Replacements in an antibody against an Actinomycetes nucleotide-binding protein

An arginine on a strand shares this site with acidic residues and a hydrophobic patch. The target is a nucleotide-binding protein from Actinomycetes, and the binder is an antibody Fv. All structures and binding changes here are computed predictions, not observations.

Target sequence: MQHRRLVIDANILIRAVLGRRVKETLASHAAEVDFFAPEVAFDDAEEHLPAVLTKFNRTAEIEAALALLNQLRSIVAAIPEDAFLNIKDEALARIQRDPDDWPVLAVAMLLDCPIWTEDNDFFGTGVPTWTTDRIGIYLNPPTSG

Starting design: VH: QVQLVQSGAEVKKPGASVKVSCKASGYNLIFDPVHWVRQAPGQGLEYMGWILAIIGLTNYAQKFQGRVTMTRDTSISTVYMEVRRLRSDDTAVYYCATGGWSLSVWGQGTLVTVSS VL: DIVMTQSPSSLSASVGDRVTITCRASQNINILLHWYQHEPGKAPKLLIYAADKLEGGVTSRFSGSGSGTDFTLTISTLQPEDFATYYCLQSTLQSSTFGGGTKVDIK

Predicted complex (target, then binder):
């Protein structure tokens, strides 16, 4: 039986680090669902986490947050750019509203799977998206014979 | 139902190499991780590593770093595991497995015998 | 690497007995622990995944529990077909490790 596959973006990685809902969803489904992200999404999360924590006066948590981000690599496969660079032009053509999201779209195109994101810039790209409020529908398909 | 079919048993001399294939029946293996596990006579199961065929991404258990190579041929939905510089203690049944990280689907096993 | 300590290494039991097997991880692995049954000459068979989830087609006599570092496989009423060796596996993208195995023999 083929596993469900799901690509996540940098914002979802950040939410997993800072909160409980996304982290628990990833951990509880890691044995049943293959989670992926482009390497640059991990880089983006690593770059942004200190600023987010500083803004909310939580600077003491930065080291632990970065360690937790790194631990997510145990359940979210980081896809190197070389693996999807050859489809960059196609991905950019589909996501003109926010070209910086092309790596997330490209990985989803390559792996033929949806994106878990809160971002509506993926609308019309030909790849399905799931928000956190609705991802449970995708992750827990109905039992069928 | 997914079925993994492995190449046949092999007899090798110390110092040689062996390459075992694993192919899914009616299933595109390239999107799921394929794991390799072995069991030497009288021993427990030993995890060797995994490959994600679509991108050629591999991860090897520390014991096998430098001696094991996993490759793929995506055109025929097949992965390969090669052990180099064989020793007598590499005699084992080698399994491929998939079904994500819970290893729910297993190949039939390939006996590799290393003897002088 | 994560060390998996499985105990006991062997046990003898009678049909109808309740059997428990434990695995302990050297560090927190959340629920990423799976249990397998293995008979010589056959491929291993997944019984329980993600600590406590029963694999499809597996009899409900098998159950799993635990999280973090301590995990248990229970066979509620041992049957003749349950004589085999049982393994736990912790499995992540960065490392995977089997426990040493537990051989269950008929008394």
């Amino acid at each position: 039986m083929q596993h469900r596959r799901l690509v996540i973006d940098a914002n979802i990685l950040i939410r997993a680090v800072l909160g409980r809902r996304v982290k628990e969803t990833l951990a509880s489904h890691a044995a049943e669902v293959d989670f992926f992200a482009p390497e640059v999404a991990f880089d983006d999360a690593e770059e942004h986490l200190p600023a987010v924590l500083t803004k909310f006066n939580r600077t003491a948590e930065i080291e632990a947050a970065l360690a937790l981000l790194n631990q997510l690599r145990s359940i979210v496969a980081a896809i190197p750019e070389d693996a999807f660079l050859n489809i960059k032009d196609e991905a950019l053509a589909r996501i003109q509203r926010d070209p910086d999201d092309w790596p997330v779209l490209a990985v989803a195109m390559l792996l033929d799977c949806p994106i878990w994101t809160e971002d509506n810039d993926f609308f019309g790209t030909g790849v399905p998206t799931w928000t956190t409020d609705r991802i449970g529908i995708y992750l827990n398909p109905p039992t069928s014979g | 139902q997914v079925q993994l079919v492995q190449s046949g048993a092999e007899v090798k001399k110390p110092g040689a190499s062996v390459k075992v294939s694993c192919k899914a029946s009616g299933y595109n293996l390239i999107f799921d991780p394929v794991h390799w596990v072995r069991q030497a006579p009288g021993q427990g199961l030993e995890y060797m590593g995994w490959i994600l065929a679509i991108i050629g991404l591999t991860n090897y258990a520390q014991k096998f770093q430098g001696r094991v190579t996993m490759t793929r041929d995506t055109s025929i939905s097949t992965v390969y595991m090669e052990v180099r510089r064989l020793r007598s203690d590499d005699t084992a049944v080698y399994y491929c497995a998939t079904g994500g990280w819970s290893l729910s689907v297993w190949g039939q096993g390939t006996l590799v015998t290393v003897s002088s | 690497d994560i060390v998996m300590t499985q105990s006991p290494s062997s046990l003898s039991a009678s049909v109808g007995d309740r059997v428990t097997i434990t695995c302990r991880a050297s560090q927190n692995i959340n629920i990423l622990l799976h249990w397998y049954q293995h008979e010589p000459g056959k491929a291993p068979k997944l019984l329980i995944y993600a600590a406590d989830k029963l694999e499809g087609g597996v009899t409900s006599r098998f159950s799993g529990s635990g999280s973090g570092t301590d995990f248990t496989l229970t066979i509620s009423t041992l049957q003749p077909e349950d004589f085999a060796t049982y393994y736990c596996l912790q499995s992540t993208l960065q490392s995977s490790t089997f426990g040493g195995g537990t051989k269950v023999d008929i008394k």

H: and L: mark the antibody's heavy and light chains, and unprefixed residues belong to the target. Numbering is sequential along each chain. Each candidate is made from, and compared with, the best design so far.

1. What do H:I54L and H:V105T do together? H:I54 in CDR-H2 rests against L110, while H:V105 in CDR-H3 has no stable target contact. The pair is predicted to impair binding severely. No reliable pose emerges, and neither replacement can be blamed alone.

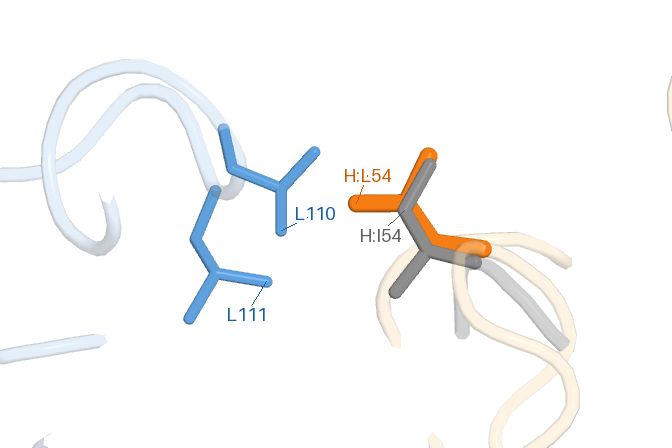
H:I54L is shown near L110 and L111, with the old side chain gray, the new one orange and target residues blue. Only one of the repeated predictions is pictured each time, with dashes for its possible hydrogen bonds; only those that persist from model to model count as bonds in the text.

2. How does a larger ring, H:Y27W, fare where the CDR-H1 tyrosine touches Q2? It comes out behind in the prediction. Tryptophan keeps Q2 and adds M1, so the contacts do not explain the loss.

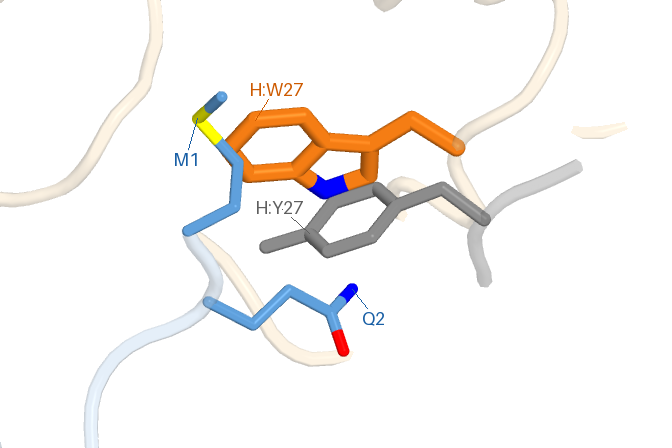
H:Y27W is shown with M1 and Q2.

3. What does the charge reversal H:D32R do, where the CDR-H1 aspartate lies near the similarly charged D34? Predicted binding is about unchanged, and aspartate stays. Arginine touches and hydrogen-bonds to H3, but the H:G99 backbone loses its bond to that histidine, perhaps an even trade.

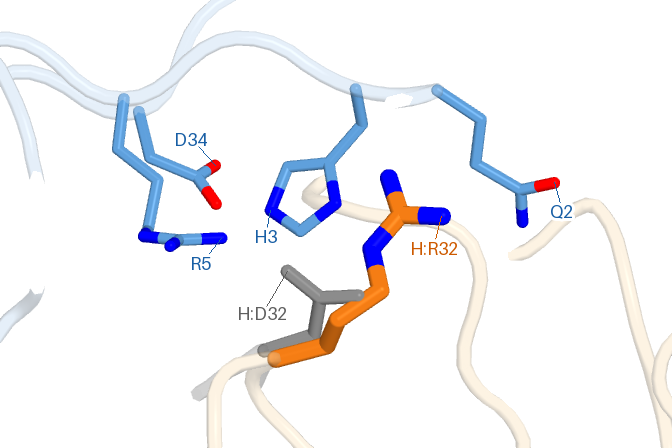
H:D32R is shown with H3, R5 and D34.

4. What follows from H:G100D, at a CDR-H3 glycine that grazes H3 and D34? The candidate comes out far behind in the prediction. It has no dependable pose, but an added carboxylate could crowd the loop or repel D34.

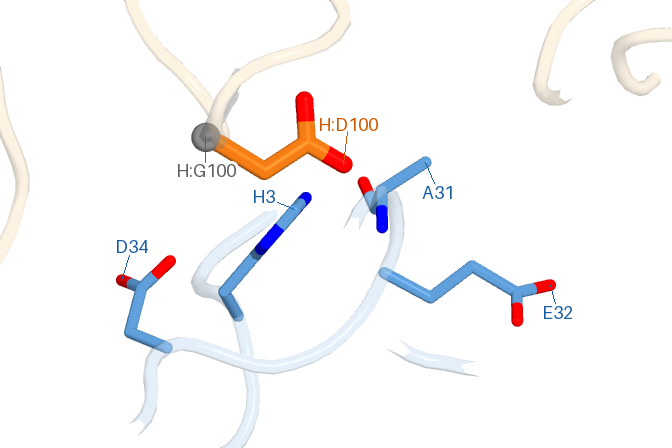
H:G100D is overlaid on the earlier pose, near H3, E32 and D34.

5. How does the polar replacement L:L32Q fare where the CDR-L1 leucine lies against A30? It is predicted to impair binding greatly. No convincing pose is found; an amide may be a poor partner for alanine's nonpolar methyl group.

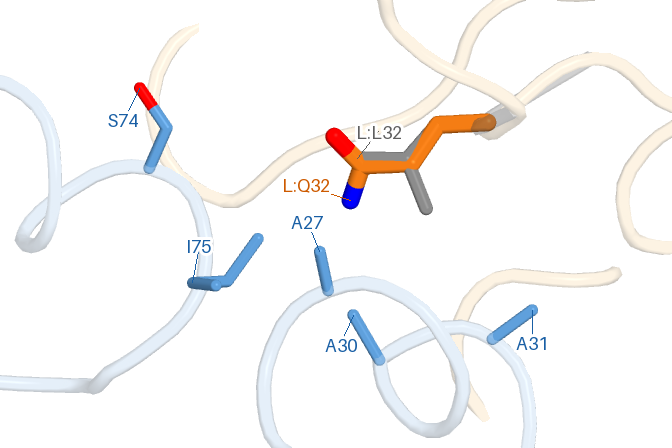
L:L32Q is overlaid on the earlier pose, near A27, A30 and I75.

6. What happens when H:Y27S removes the ring that touches Q2? The prediction is about level, and tyrosine stays. Serine makes no lasting target contact, suggesting that the Q2 contact contributes little.

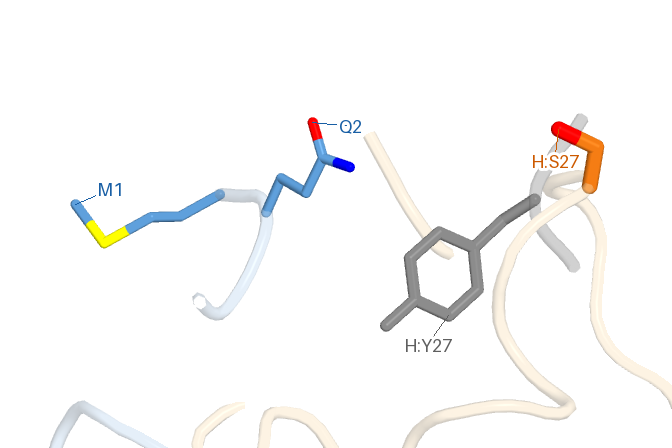
H:Y27S is shown with M1 and Q2.

7. What about L:L32A, which shortens the leucine touching A30 but stays nonpolar? It falls far behind in the prediction. No reliable pose emerges, and together with the glutamine result this suggests a need for both bulk and hydrophobicity.

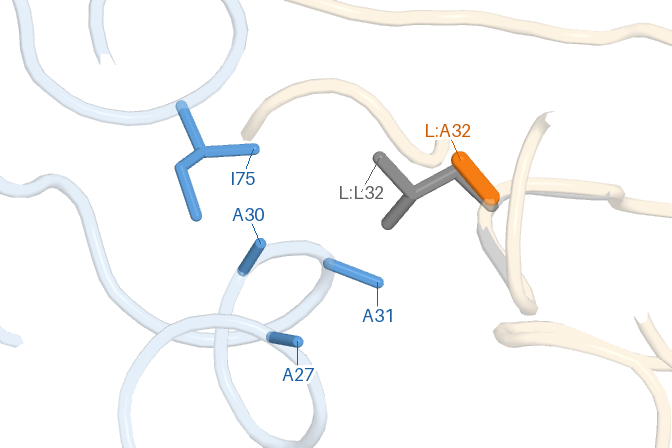
L:L32A is overlaid on the earlier pose, near A27, A30 and I75.

8. What does H:F31V do, where the CDR-H1 phenylalanine spans R5 and L111? It is predicted to impair binding sharply. Valine retains R5 but loses L111, probably because it is too short.

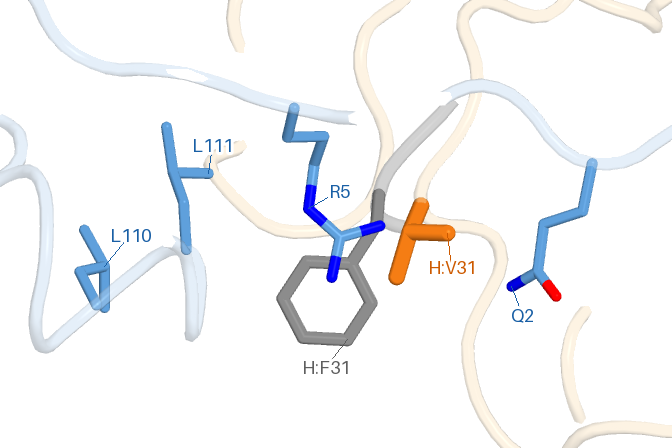
H:F31V is shown with R5, L110 and L111.

9. How do H:S102A and L:T92Q fare together? The CDR-H3 serine grazes A31, and the CDR-L3 threonine touches S74. The pair comes out far ahead in the prediction and is carried forward. Both new residues keep those contacts, while L:Q94 loses R73. This does not explain the gain, and neither replacement can be credited alone.

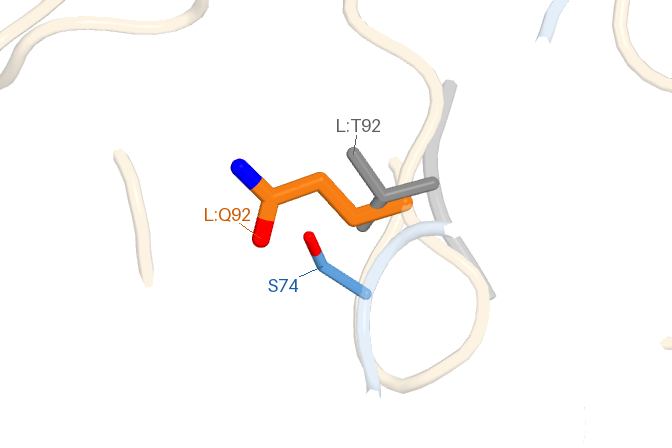
L:T92Q is shown with S74.

10. What comes of two tyrosines, H:D32Y and L:L93Y? The aspartate sits near D34, while the CDR-L3 leucine lies along S74 to A77 and bonds backbone to backbone with S74. The combination is predicted to impair binding severely. Either ring might crowd the interface, but without a trustworthy pose the cause is unresolved.

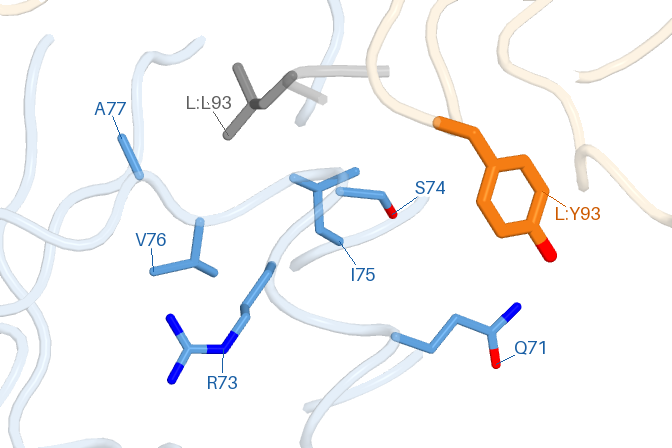
L:L93Y is overlaid on the earlier pose, beside S74 to A77.

11. How does H:F31K fare, putting a flexible, charged chain in place of the ring against R5 and L111? It is predicted to improve binding and joins the best design so far. Lysine keeps both contacts, probably through a reach that valine lacks. H:D32 gains a salt bridge with R5 and contact with H3, and H:W101 gains a backbone hydrogen bond with A31. These may outweigh the lost contacts of H:L57 with P80 and L:Y49 with E32.

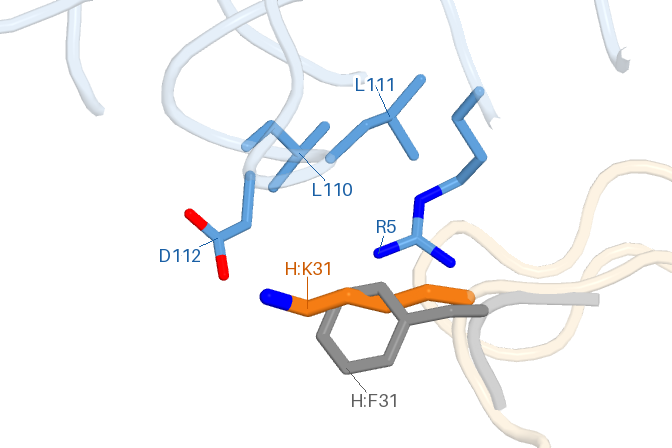
H:F31K is shown with R5, L111 and D112.

12. What if L:L93Y is paired with L:Q94N? The leucine lies along S74 to A77, and the neighboring glutamine touches S74. This candidate comes out far behind in the prediction. Those contacts persist, and tyrosine adds a hydrogen bond to the F35 backbone. However, H:K31 loses L111 and sits near the positive charge of R5, while H:D32 loses H3 and H:P33 loses D34. The ring may shift the heavy chain's fit, though its effect is not isolated.

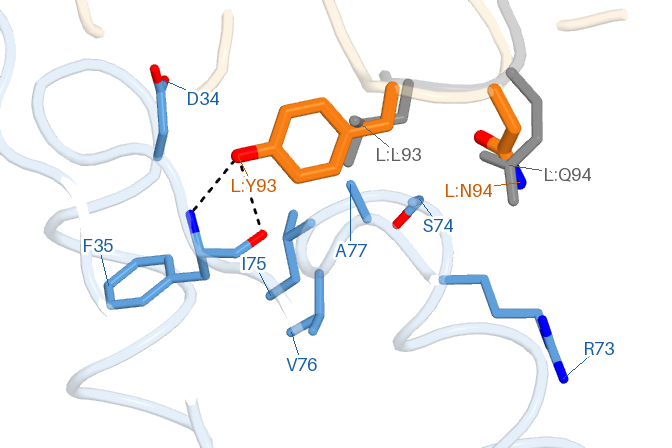
L:L93Y and L:Q94N are shown with F35 and S74 to A77.

13. What does L:H34W do, where the CDR-L1 histidine touches A31? It is predicted to impair binding. Tryptophan still touches A31, and the light chain gains other contacts, but H:W101 and H:A102 lose their backbone hydrogen bonds to A31. The larger ring plausibly displaces CDR-H3.

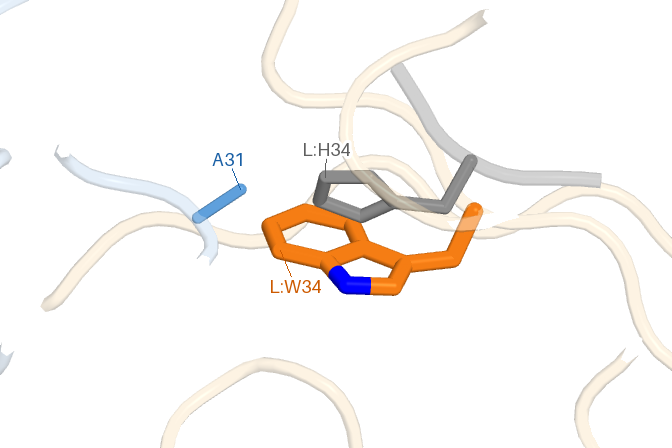
L:H34W is shown with A31.

14. How do H:K31I and L:L32I fare, replacing the lysine against R5 and L111 and the leucine against A30? The prediction puts them far behind. H:I31 misses L111, L:I32 only grazes A27, A30 and I75, and the salt bridge from H:D32 to R5 disappears. Branching near the backbone may limit reach at either position.

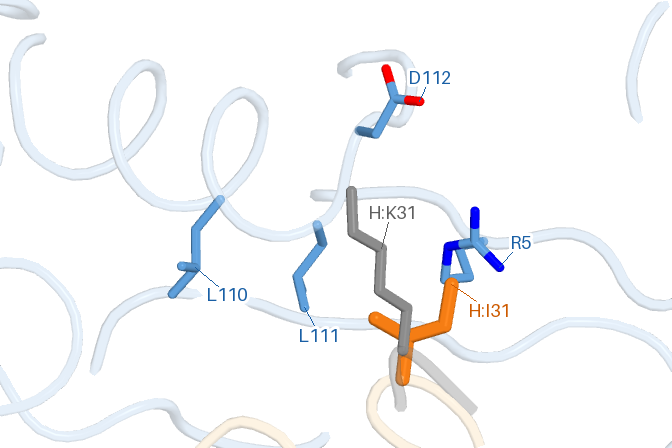
H:K31I is shown with R5, L111 and D112.

15. What happens with L:Q92T and L:Q94R, replacing two glutamines that touch S74? They are predicted to impair binding greatly. Both new residues touch S74, and arginine hydrogen-bonds to N70 but lies against the positive R73. H:A102 also loses its backbone bond to A31. Charge repulsion, the return to threonine, or both may be responsible.

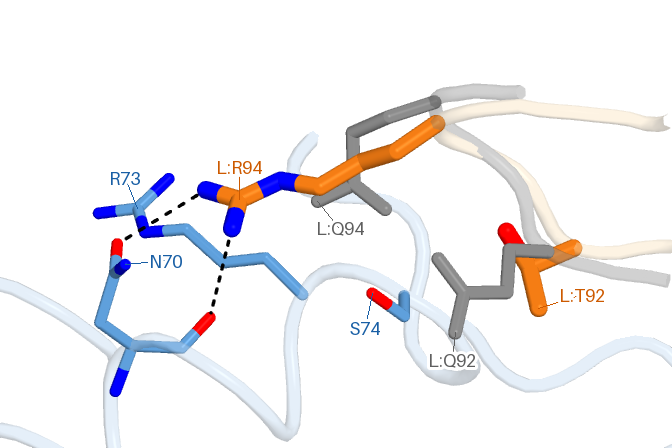
L:Q92T and L:Q94R are shown with N70, R73 and S74.

16. What do H:P33F and L:L93I do together? The CDR-H1 proline touches D34, and the leucine lies along S74 to A77. The pair comes out ahead in the prediction and is carried forward. Isoleucine preserves the leucine's contacts, including the S74 backbone bond. Phenylalanine keeps D34 and takes over F36 from H:L52, while H:L57 regains P80. Aromatic packing may help, but the replacements are not tested separately.

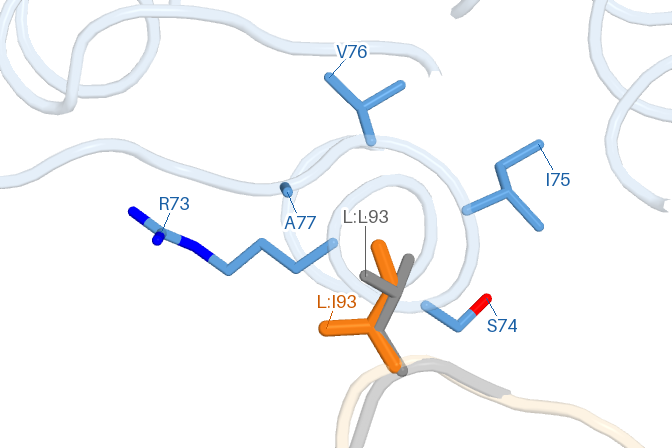
L:L93I is shown with S74 to A77.

17. What follows from H:I55V with H:G100S? The CDR-H2 isoleucine touches I79, A83 and L110, and the glycine backbone now hydrogen-bonds to H3. Predicted binding holds about steady, and neither is kept. Valine loses L110. Serine touches M1 and bonds to the A31 backbone instead of H3, while H:A102 loses its A31 bond. Gains and losses may cancel.

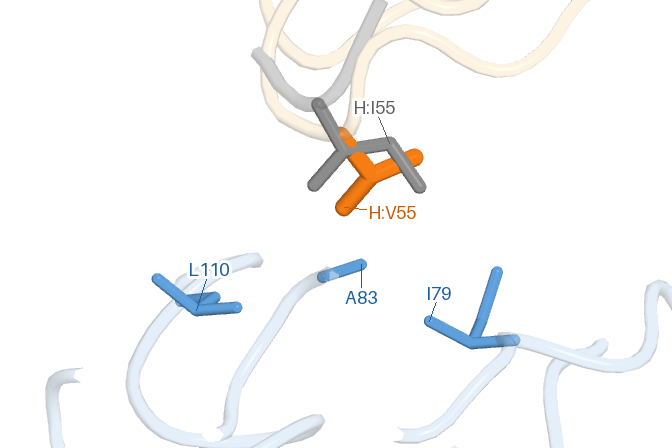
H:I55V is shown with I79, A83 and L110.

The best design overall is candidate 16, which carries H:F31K, H:P33F, H:S102A, L:T92Q and L:L93I and comes out far ahead of the start in the prediction.

Final design: VH: QVQLVQSGAEVKKPGASVKVSCKASGYNLIKDFVHWVRQAPGQGLEYMGWILAIIGLTNYAQKFQGRVTMTRDTSISTVYMEVRRLRSDDTAVYYCATGGWALSVWGQGTLVTVSS VL: DIVMTQSPSSLSASVGDRVTITCRASQNINILLHWYQHEPGKAPKLLIYAADKLEGGVTSRFSGSGSGTDFTLTISTLQPEDFATYYCLQSQIQSSTFGGGTKVDIK

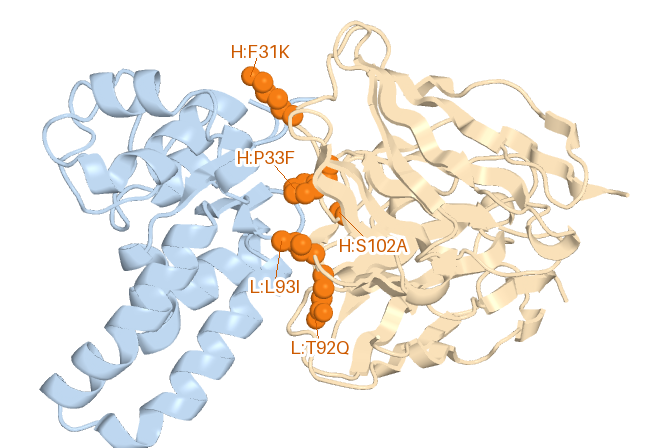
The final complex shows the target in pale blue, the binder in pale orange and the replaced side chains as orange spheres.

What does this target want from a binder? On the heavy chain, the predictions favor a side chain at H:31 long enough to touch R5 and L111, with lysine the best tried. Beside it, H:D32 pairs with R5 and H:F33 covers D34 and F36. The hydrophobic H:I54, H:I55 and H:L57 meet the patch of I79, P80, A83 and L110, while the CDR-H3 backbone bonds to H3 and A31. On the light chain, they favor leucine at L:32, histidine at L:34, and an aliphatic L:93 between glutamines at S74.

The predictions disfavor valine at H:31, aspartate at H:100, a small or polar L:32, and tryptophan at H:27 or L:34. Tyrosine at L:93, arginine at L:94 and leucine at H:54 are suspect, though tested only in pairs. An added contact is a poor guide when the modelled interface loses others elsewhere.